# Designing a minibinder for a YpiF family protein

The target is a YpiF family protein from Pallidibacillus.

Target sequence: MKWNARDATVFFNEKEYIDTVCIPLVPIAFEGDGKTAANESEFIDLVTRAIEKQFKGRILLLPPFIYFRSSEEELSRLFDYWENYIENGYFKHIIFITSNPFWQKVINGNYKVIWLPSIPLEHLDESTKLRVINNQAEQVIDHIIHHWQEVERRNNLQKK

Starting binder: SEYEEIYEKFLEKIDKLAEKGNYEKAEDDFIVSILYFAERDNEEFMIQLGQKFFQFLEENGLEDGKEIIYTVVVVINALFEEQ

A model of the two together, with the target as the first chain:
């Protein structure tokens, strides 16, 4: 399920079934490595679209959360801001997808943060590009399924 | 360094795939790792990952994986031409 008007109508009528939110974290840079940041953003978009297609009945894919290259303190404050709006009790599972492993250090608590490294898409032939995108998507899907199973296992152990 | 930490994360990810017998995904993760450092002009880690990839292919008898080396070289050459 995606964040658009058509899907939002369905989401608000079927909230109990859409228990997982997927949040891409995408970089923007206007100096230095700006082309690399754009490529990372594009690769995350391609992979997260494949993930959403697989889990239309359970995952809400948000528009990407955008960040600039900033100090650790500034990025931590940015996450604190986003967290205030995400932690409203609507979702059982909150999953971030990032090209920057720094977010795995900054994002703590009851979240899943999946590292998705990008490749230079511009220079790859189409068959290799599709294979890599599909293989990375399958790996992320496996991490999501494992996360769901781990949370379910933990909840069952807490029952009498 | 930041690059050294990322290099180790790639190796851990690849090692886990290989332990599970997911050799095709491990090969593709080698592609991702080599091109990651090529795009960022880190020749040292790019070359080290290339050497590890070749060793991985030989140790596991992955003859089809050697065609991937050609694809990687083509992309590396294109990246150098952009510089």
């Amino acid at each position: 399920m995606k964040w658009n008007a058509r899907d939002a109508t369905v989401f608000f009528n079927e909230k109990e079934y859409i228990d997982t939110v997927c949040i891409p974290l995408v970089p923007i840079a206007f100096e230095g490595d700006g082309k690399t940041a754009a490529n990372e953003s594009e690769f995350i978009d391609l992979v997260t679209r494949a993930i959403e297609k697989q889990f239309k009945g359970r995952i809400l894919l948000l528009p990407p959360f955008i960040y600039f290259r900033s100090s650790e303190e500034e990025l931590s404050r940015l996450f604190d801001y986003w967290e205030n709006y995400i932690e409203n009790g609507y979702f059982k599972h909150i999953i971030f997808i990032t090209s920057n492993p720094f977010w795995q250090k900054v994002i703590n608590g009851n979240y899943k943060v999946i590292w998705l490294p990008s490749i230079p898409l511009e220079h790859l032939d189409e068959s290799t590009k599709l294979r890599v995108i599909n293989n990375q998507a399958e790996q992320v899907i496996d991490h999501i399924i494992h996360h769901w199973q781990e949370v379910e296992r933990r909840n069952n152990l807490q029952k009498k | 360094s930041e690059y050294e930490e990322i290099y180790e994360k790639f190796l851990e990810k690849i090692d886990k795939l290989a332990e599970k017998g997911n050799y095709e995904k491990a090969e593709d993760d080698f592609i991702v790792s080599i091109l990651y450092f090529a795009e960022r002009d880190n020749e040292e880690f790019m070359i080290q990952l290339g050497q590890k990839f070749f060793q991985f292919l030989e140790e596991n008898g992955l003859e089809d994986g050697k065609e991937i080396i050609y694809t990687v070289v083509v992309v590396i050459n294109a990246l150098f031409e952009e510089q």

All structures and binding outcomes here are computed predictions; none was measured in a laboratory.

## 1. Positions 32 and 36

The binding prediction for valine 32 to histidine with tyrosine 36 to phenylalanine is a large loss. In the starting design, Val32 rests against the target's Pro117 and Ile119, while Tyr36 only grazes its Ser118. A bulky, polar histidine may suit that nonpolar patch poorly, but the variant cannot be placed reliably enough to tell.

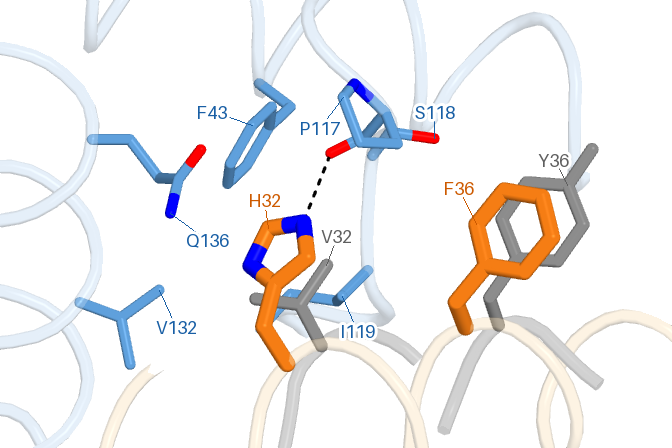
Valine 32 to histidine and tyrosine 36 to phenylalanine near the target's Pro117, Ser118 and Ile119, with old side chains gray, new ones orange and target residues blue. Only one of the repeated predictions is pictured each time, with dashes for its possible hydrogen bonds; only those that persist from model to model count as bonds in the text.

## 2. Positions 17 and 71

With leucine 17 to alanine and threonine 71 to phenylalanine, the modelled grip loosens sharply. Phe71 settles against the target's Leu124 and Thr128, which threonine only brushed. However, Ala17 no longer reaches the target's Gln139, and the binder's Lys25 loses its salt bridge to Glu138. The new aromatic contact apparently cannot compensate.

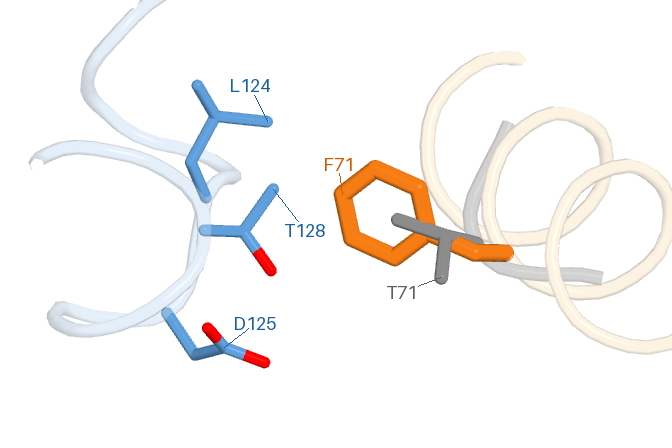
Threonine 71 to phenylalanine beside the target's Leu124, Asp125 and Thr128.

## 3. Positions 2 and 68

Glutamate 2 to phenylalanine and isoleucine 68 to leucine turn the incumbent, still the starting design, into a stronger predicted binder. Glu2 had no lasting contact, whereas Phe2 lies against the target's Pro101, a favorable pairing of aromatic and proline rings. Leu68, like isoleucine, only skims the target's Arg131, but the binder's Glu24 and Glu27 now form salt bridges to that arginine. Either substitution could be responsible, and both carry forward in the new incumbent.

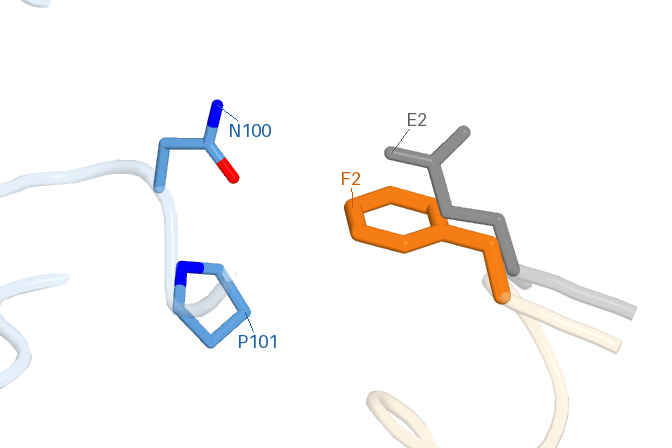
Glutamate 2 to phenylalanine beside the target's Asn100 and Pro101.

## 4. Positions 6 and 78

The variant with isoleucine 6 to phenylalanine and alanine 78 to serine is dropped: it is predicted to bind far worse. Phe6 keeps the target's Trp115 but trades Pro101 for Pro117, while Ser78 retains alanine's contact with His123. The binder's Lys9 loses hold of the target's Pro101 and Gln104, suggesting that the larger ring disturbs the first helix's fit.

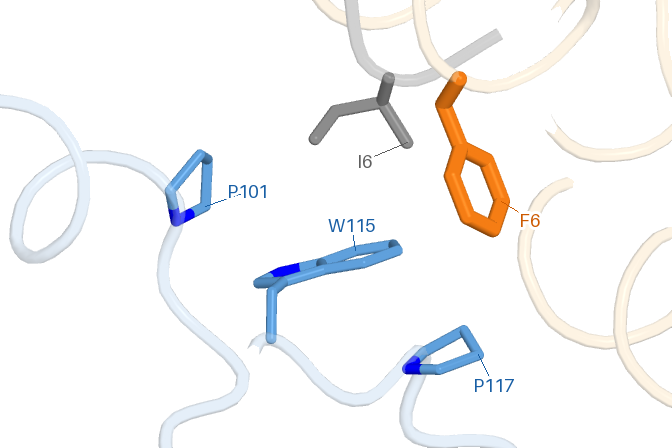
Isoleucine 6 to phenylalanine among the target's Pro101, Trp115 and Pro117.

## 5. Positions 6 and 82

For isoleucine 6 to valine with glutamate 82 to aspartate, the computed verdict is essentially no change, so the incumbent stays. Val6 holds the target's Trp115, though not Pro101. Asp82 preserves the salt bridge to the target's Lys35 and the hydrogen bond to His123, and remains near the like-charged Glu122. Shorter side chains of similar chemistry seem tolerated here.

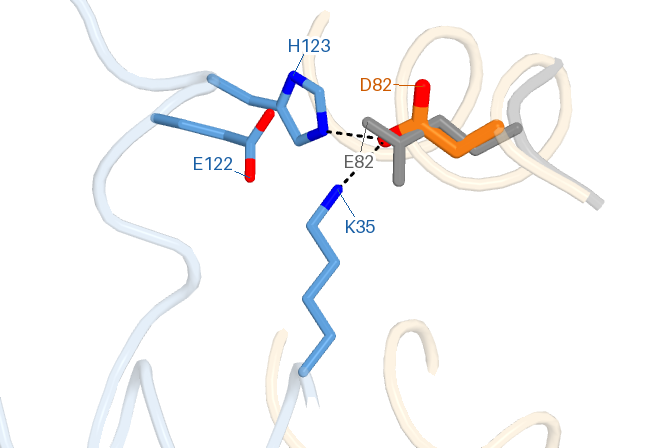
Glutamate 82 to aspartate near the target's Lys35, Glu122 and His123.

## 6. Positions 9, 39 and 79

The predicted hold weakens greatly with lysine 9 to arginine, glutamate 39 to alanine and leucine 79 to lysine. Arg9 keeps the target's Gln104 and Trp115 but leaves Pro101. Ala39 replaces packing against the target's Thr36 with a backbone hydrogen bond, and touches Pro120. Where Leu79 lay against the target's Pro120 and His123, lysine merely grazes the histidine, so exchanging nonpolar contact for a charge is one plausible cost.

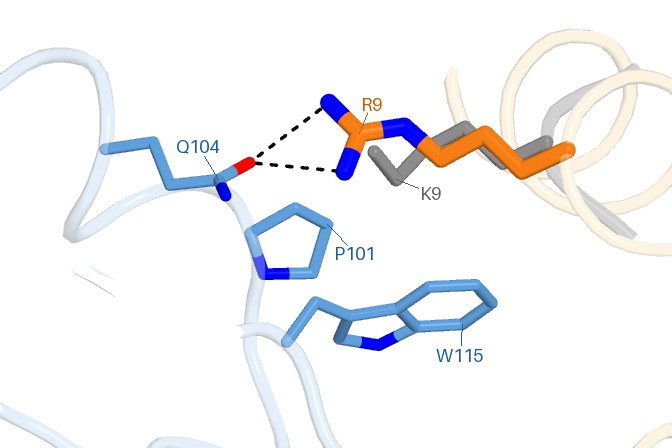
Lysine 9 to arginine beside the target's Pro101, Gln104 and Trp115.

## 7. Positions 9, 39 and 73

Built from the incumbent, the design with lysine 9 to phenylalanine, glutamate 39 to aspartate and valine 73 to alanine is the weaker binder in the model. Phe9 keeps the target's Trp115 but loses Pro101, and its ring cannot hydrogen-bond to Gln104. Asp39 shifts from the target's Thr36 to Pro120. Position 73 makes no stable target contact either way, so any effect there is probably indirect.

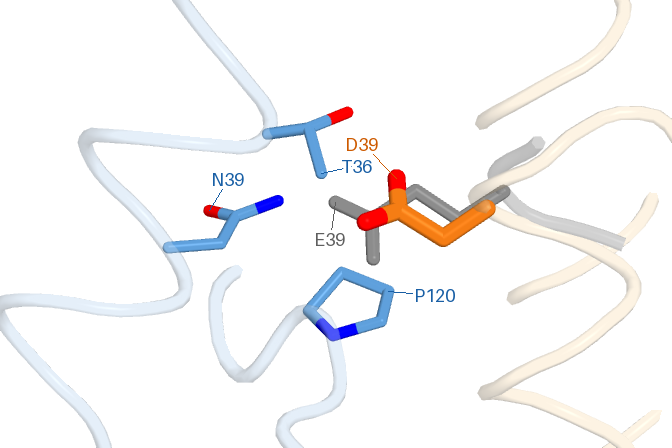
Glutamate 39 to aspartate near the target's Thr36, Asn39 and Pro120.

## 8. Positions 9, 35 and 82

Lysine 9 to valine, leucine 35 to methionine and glutamate 82 to aspartate give a design to discard, with much poorer predicted binding. Met35 keeps the target's Pro120 and adds Leu124, and Asp82 again retains its partners. Val9 touches only the target's Trp115, while the binder's Lys13 loses its hydrogen bonds to Gln136 and Gln139. Weaker anchoring of the first helix may be the problem.

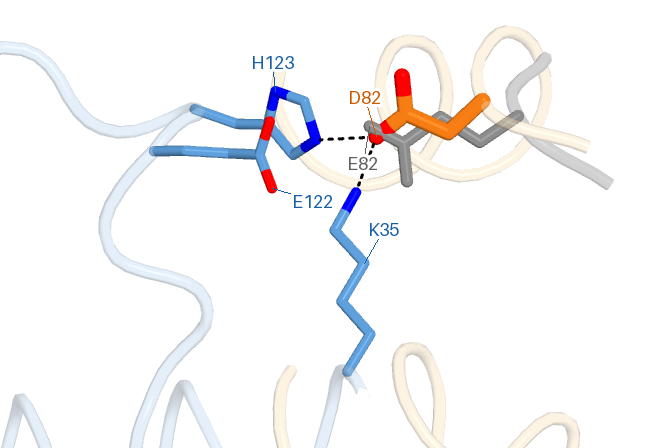
Glutamate 82 to aspartate with the target's Lys35, Glu122 and His123.

## 9. Positions 28 and 79

The computed result for aspartate 28 to serine with leucine 79 to alanine is a heavy loss. Asp28 had a salt bridge to the target's Arg131, a hydrogen bond to Asn135 and contact with Val132; serine instead rests on Asn135 and hydrogen-bonds to Gln136. Ala79 keeps the target's His123 but falls short of Pro120. As in design 6, losing leucine's bulk there is a possible cause.

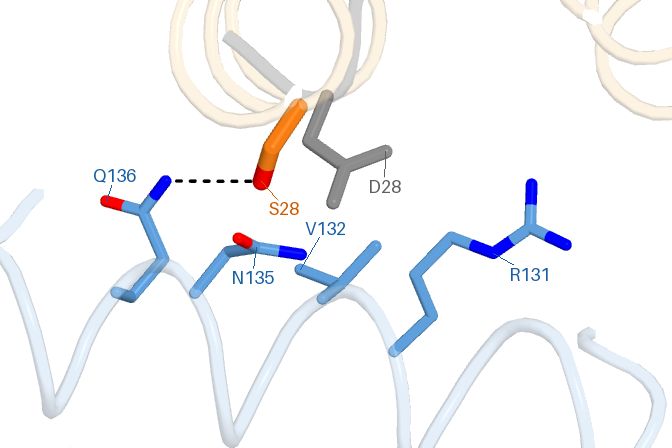
Aspartate 28 to serine among the target's Arg131, Val132, Asn135 and Gln136.

## 10. Positions 9, 28 and 32

The modelled grip slackens with lysine 9 to tyrosine, aspartate 28 to methionine and valine 32 to leucine. Tyr9 holds only the target's Trp115. Met28 lies along the target's Arg131, Val132 and Asn135 without aspartate's polar bonds, and Leu32 keeps Ile119 but exchanges Pro117 for Gln136. Extra nonpolar bulk seems a poor substitute for the original fit.

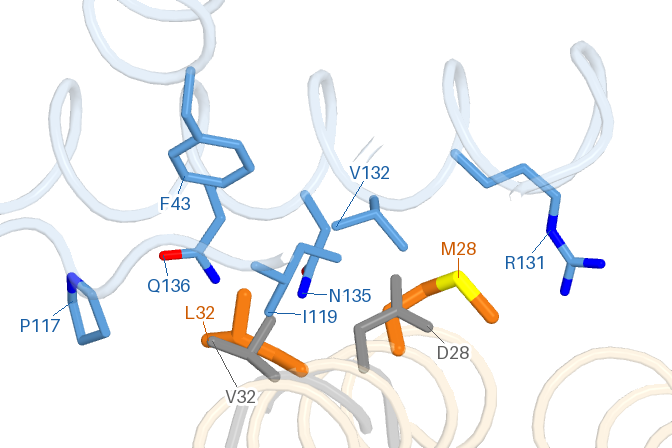
Valine 32 to leucine and aspartate 28 to methionine near the target's Pro117, Ile119, Arg131, Asn135 and Gln136.

## 11. Positions 32 and 68

Valine 32 to alanine and leucine 68 to phenylalanine make the incumbent a far weaker predicted binder. Phe68 gains firmer contact with the target's Arg131, but Ala32 loses Pro117 and scarcely reaches Ile119. The binder's Asp28 and Val75 also lose packing. Alanine may leave a gap that valine's branched side chain filled.

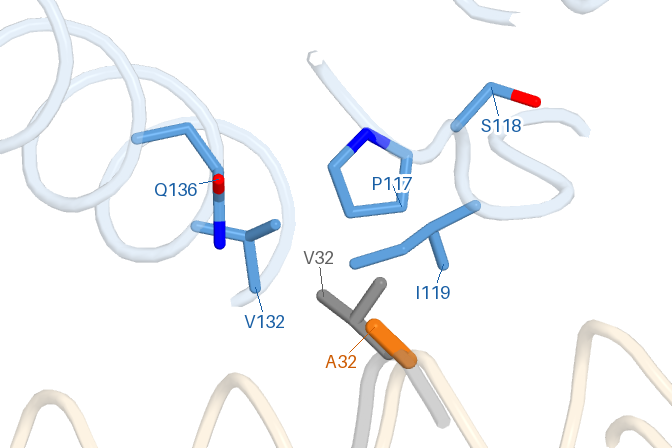
Valine 32 to alanine beside the target's Pro117, Ser118 and Ile119.

## 12. Positions 35 and 36

The variant with leucine 35 to proline and tyrosine 36 to glutamate is set aside, as its expected binding is much worse. Leu35 sat against the target's Pro120, with Tyr36 brushing Pro117 and Ser118. No trustworthy bound arrangement emerges for the variant. Proline lacks the backbone hydrogen a helix needs, so it may distort the binder's second helix.

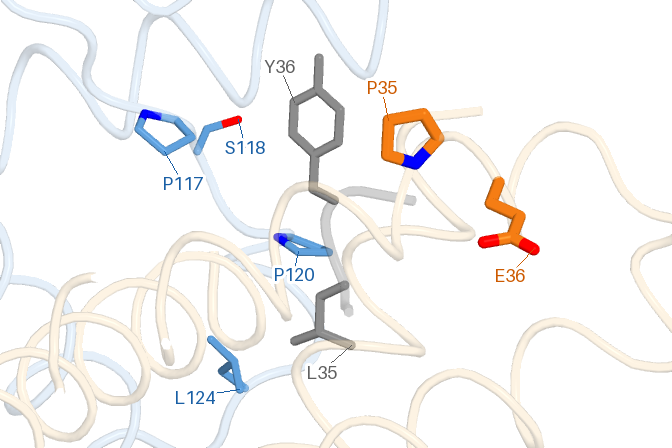
Leucine 35 to proline and tyrosine 36 to glutamate, overlaid on the incumbent's pose near the target's Pro117, Ser118 and Pro120.

## 13. Positions 5, 75 and 79

The prediction for glutamate 5 to glycine, valine 75 to tyrosine and leucine 79 to phenylalanine is a steep loss. Gly5 gives up a salt bridge to the target's Lys105. Tyr75 keeps valine's contacts with the target's His123 and Leu124, but Phe79 loses Pro120, and the binder's Val32 comes off Pro117. The rings may crowd this surface, while glycine may destabilize its helix.

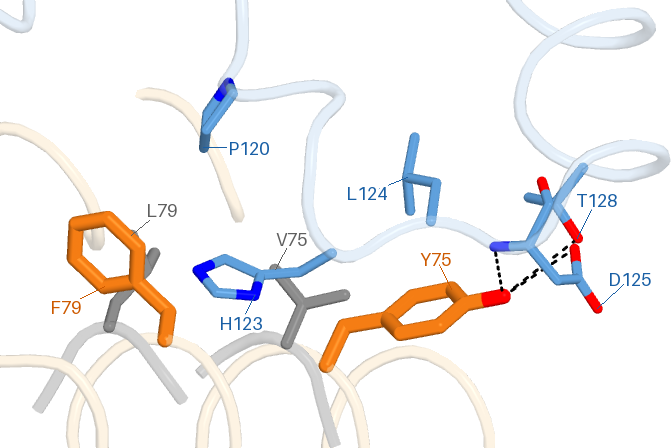
Valine 75 to tyrosine and leucine 79 to phenylalanine near the target's Pro120, His123 and Leu124.

## 14. Positions 2, 29 and 39

With phenylalanine 2 to methionine, aspartate 29 to serine and glutamate 39 to aspartate, the computed hold loosens. Met2 leaves the target's Pro101, and Ser29 loses aspartate's hydrogen bonds to Gln136 and Gln139. Asp39 gains hydrogen bonds to the target's Thr36 and Asn39 and touches Pro120, but that apparently does not make up the difference.

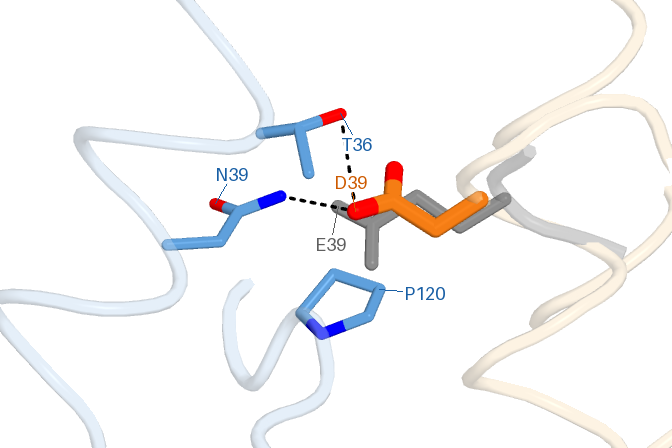
Glutamate 39 to aspartate among the target's Thr36, Asn39 and Pro120.

## 15. Positions 5, 25 and 28

Adding glutamate 5 to serine, lysine 25 to asparagine and aspartate 28 to serine to the incumbent yields a stronger predicted binder. Ser5 abandons the salt bridge to the target's Lys105. Asn25 replaces lysine's salt bridge to the target's Glu138 with a hydrogen bond and lies against Asn135 and Gln139. Ser28 again leaves the target's Arg131 and bonds to Gln136.

The binder's Val32 also gains contact with Gln136, and Leu35 with Ile119, so shorter polar side chains may let the second helix sit more snugly. No substitution earns the credit alone, but Ser28's presence here casts more suspicion on Ala79 in design 9. All three carry forward in the new incumbent.

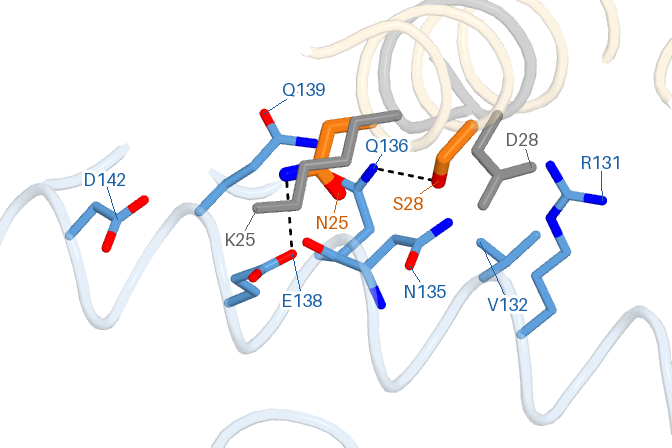
Lysine 25 to asparagine and aspartate 28 to serine near the target's Arg131, Asn135, Gln136, Glu138 and Gln139.

## 16. Positions 24 and 32

Glutamate 24 to glutamine with valine 32 to histidine is rejected, with far weaker predicted binding. Gln24 loses the incumbent's backbone hydrogen bond to the target's Asn135. His32 keeps valine's partners and adds the target's Phe43, yet the binder's Ser28 loses its bond to Gln136. The contacts do not fully explain so large a drop, though burying a polar ring could be costly.

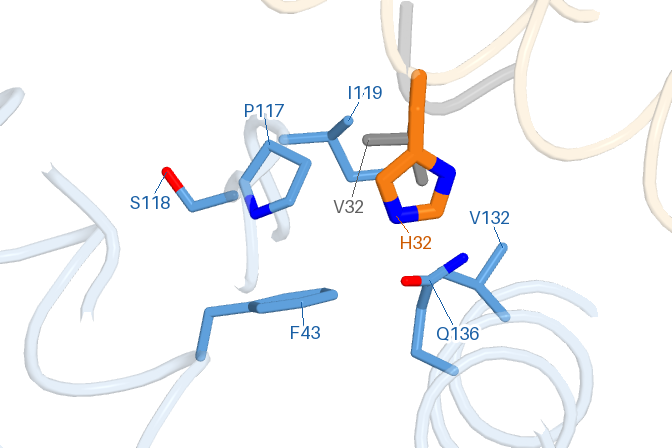
Valine 32 to histidine among the target's Phe43, Pro117, Ile119 and Gln136.

## What the predictions favor

Design 15 is the best overall, with a confidently modelled interface and better predicted binding than the start. Its substitutions leave Phe2, Ser5, Asn25, Ser28 and Leu68.

Final binder: SFYESIYEKFLEKIDKLAEKGNYENAESDFIVSILYFAERDNEEFMIQLGQKFFQFLEENGLEDGKELIYTVVVVINALFEEQ

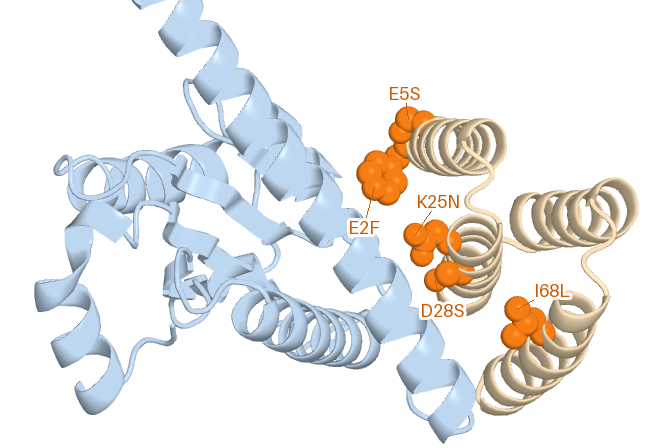
The final complex, with the target pale blue, the binder pale orange and side chains that differ from the start as orange spheres.

Because substitutions always came in groups, these preferences are inferences. On the binder's first helix, the predictions favor Phe2, a branched aliphatic residue at 6 and Phe10 over the target's Pro101, Trp115 and Pro117. Lys9 belongs there too: every replacement lost Pro101 and appeared in a poorer design.

On the second helix, they favor compact, nonpolar Val32 and Leu35 along the target's Pro117 to Pro120 loop. Polar Asn25, Ser28 and Asp29 suit the target's stretch from Asn135 to Gln139, with Glu27 pairing with Arg131. On the fourth helix, aliphatic Val75 and Leu79 cover the target's Pro120, His123 and Leu124, and either acid at 82 meets Lys35.

The predictions argue against resizing Val32, replacing Leu79, putting proline in the second helix or adding aromatic rings at 6, 9, 71 or 75. This target appears to reward well-fitted side chains more than extra bulk or the retention of every salt bridge.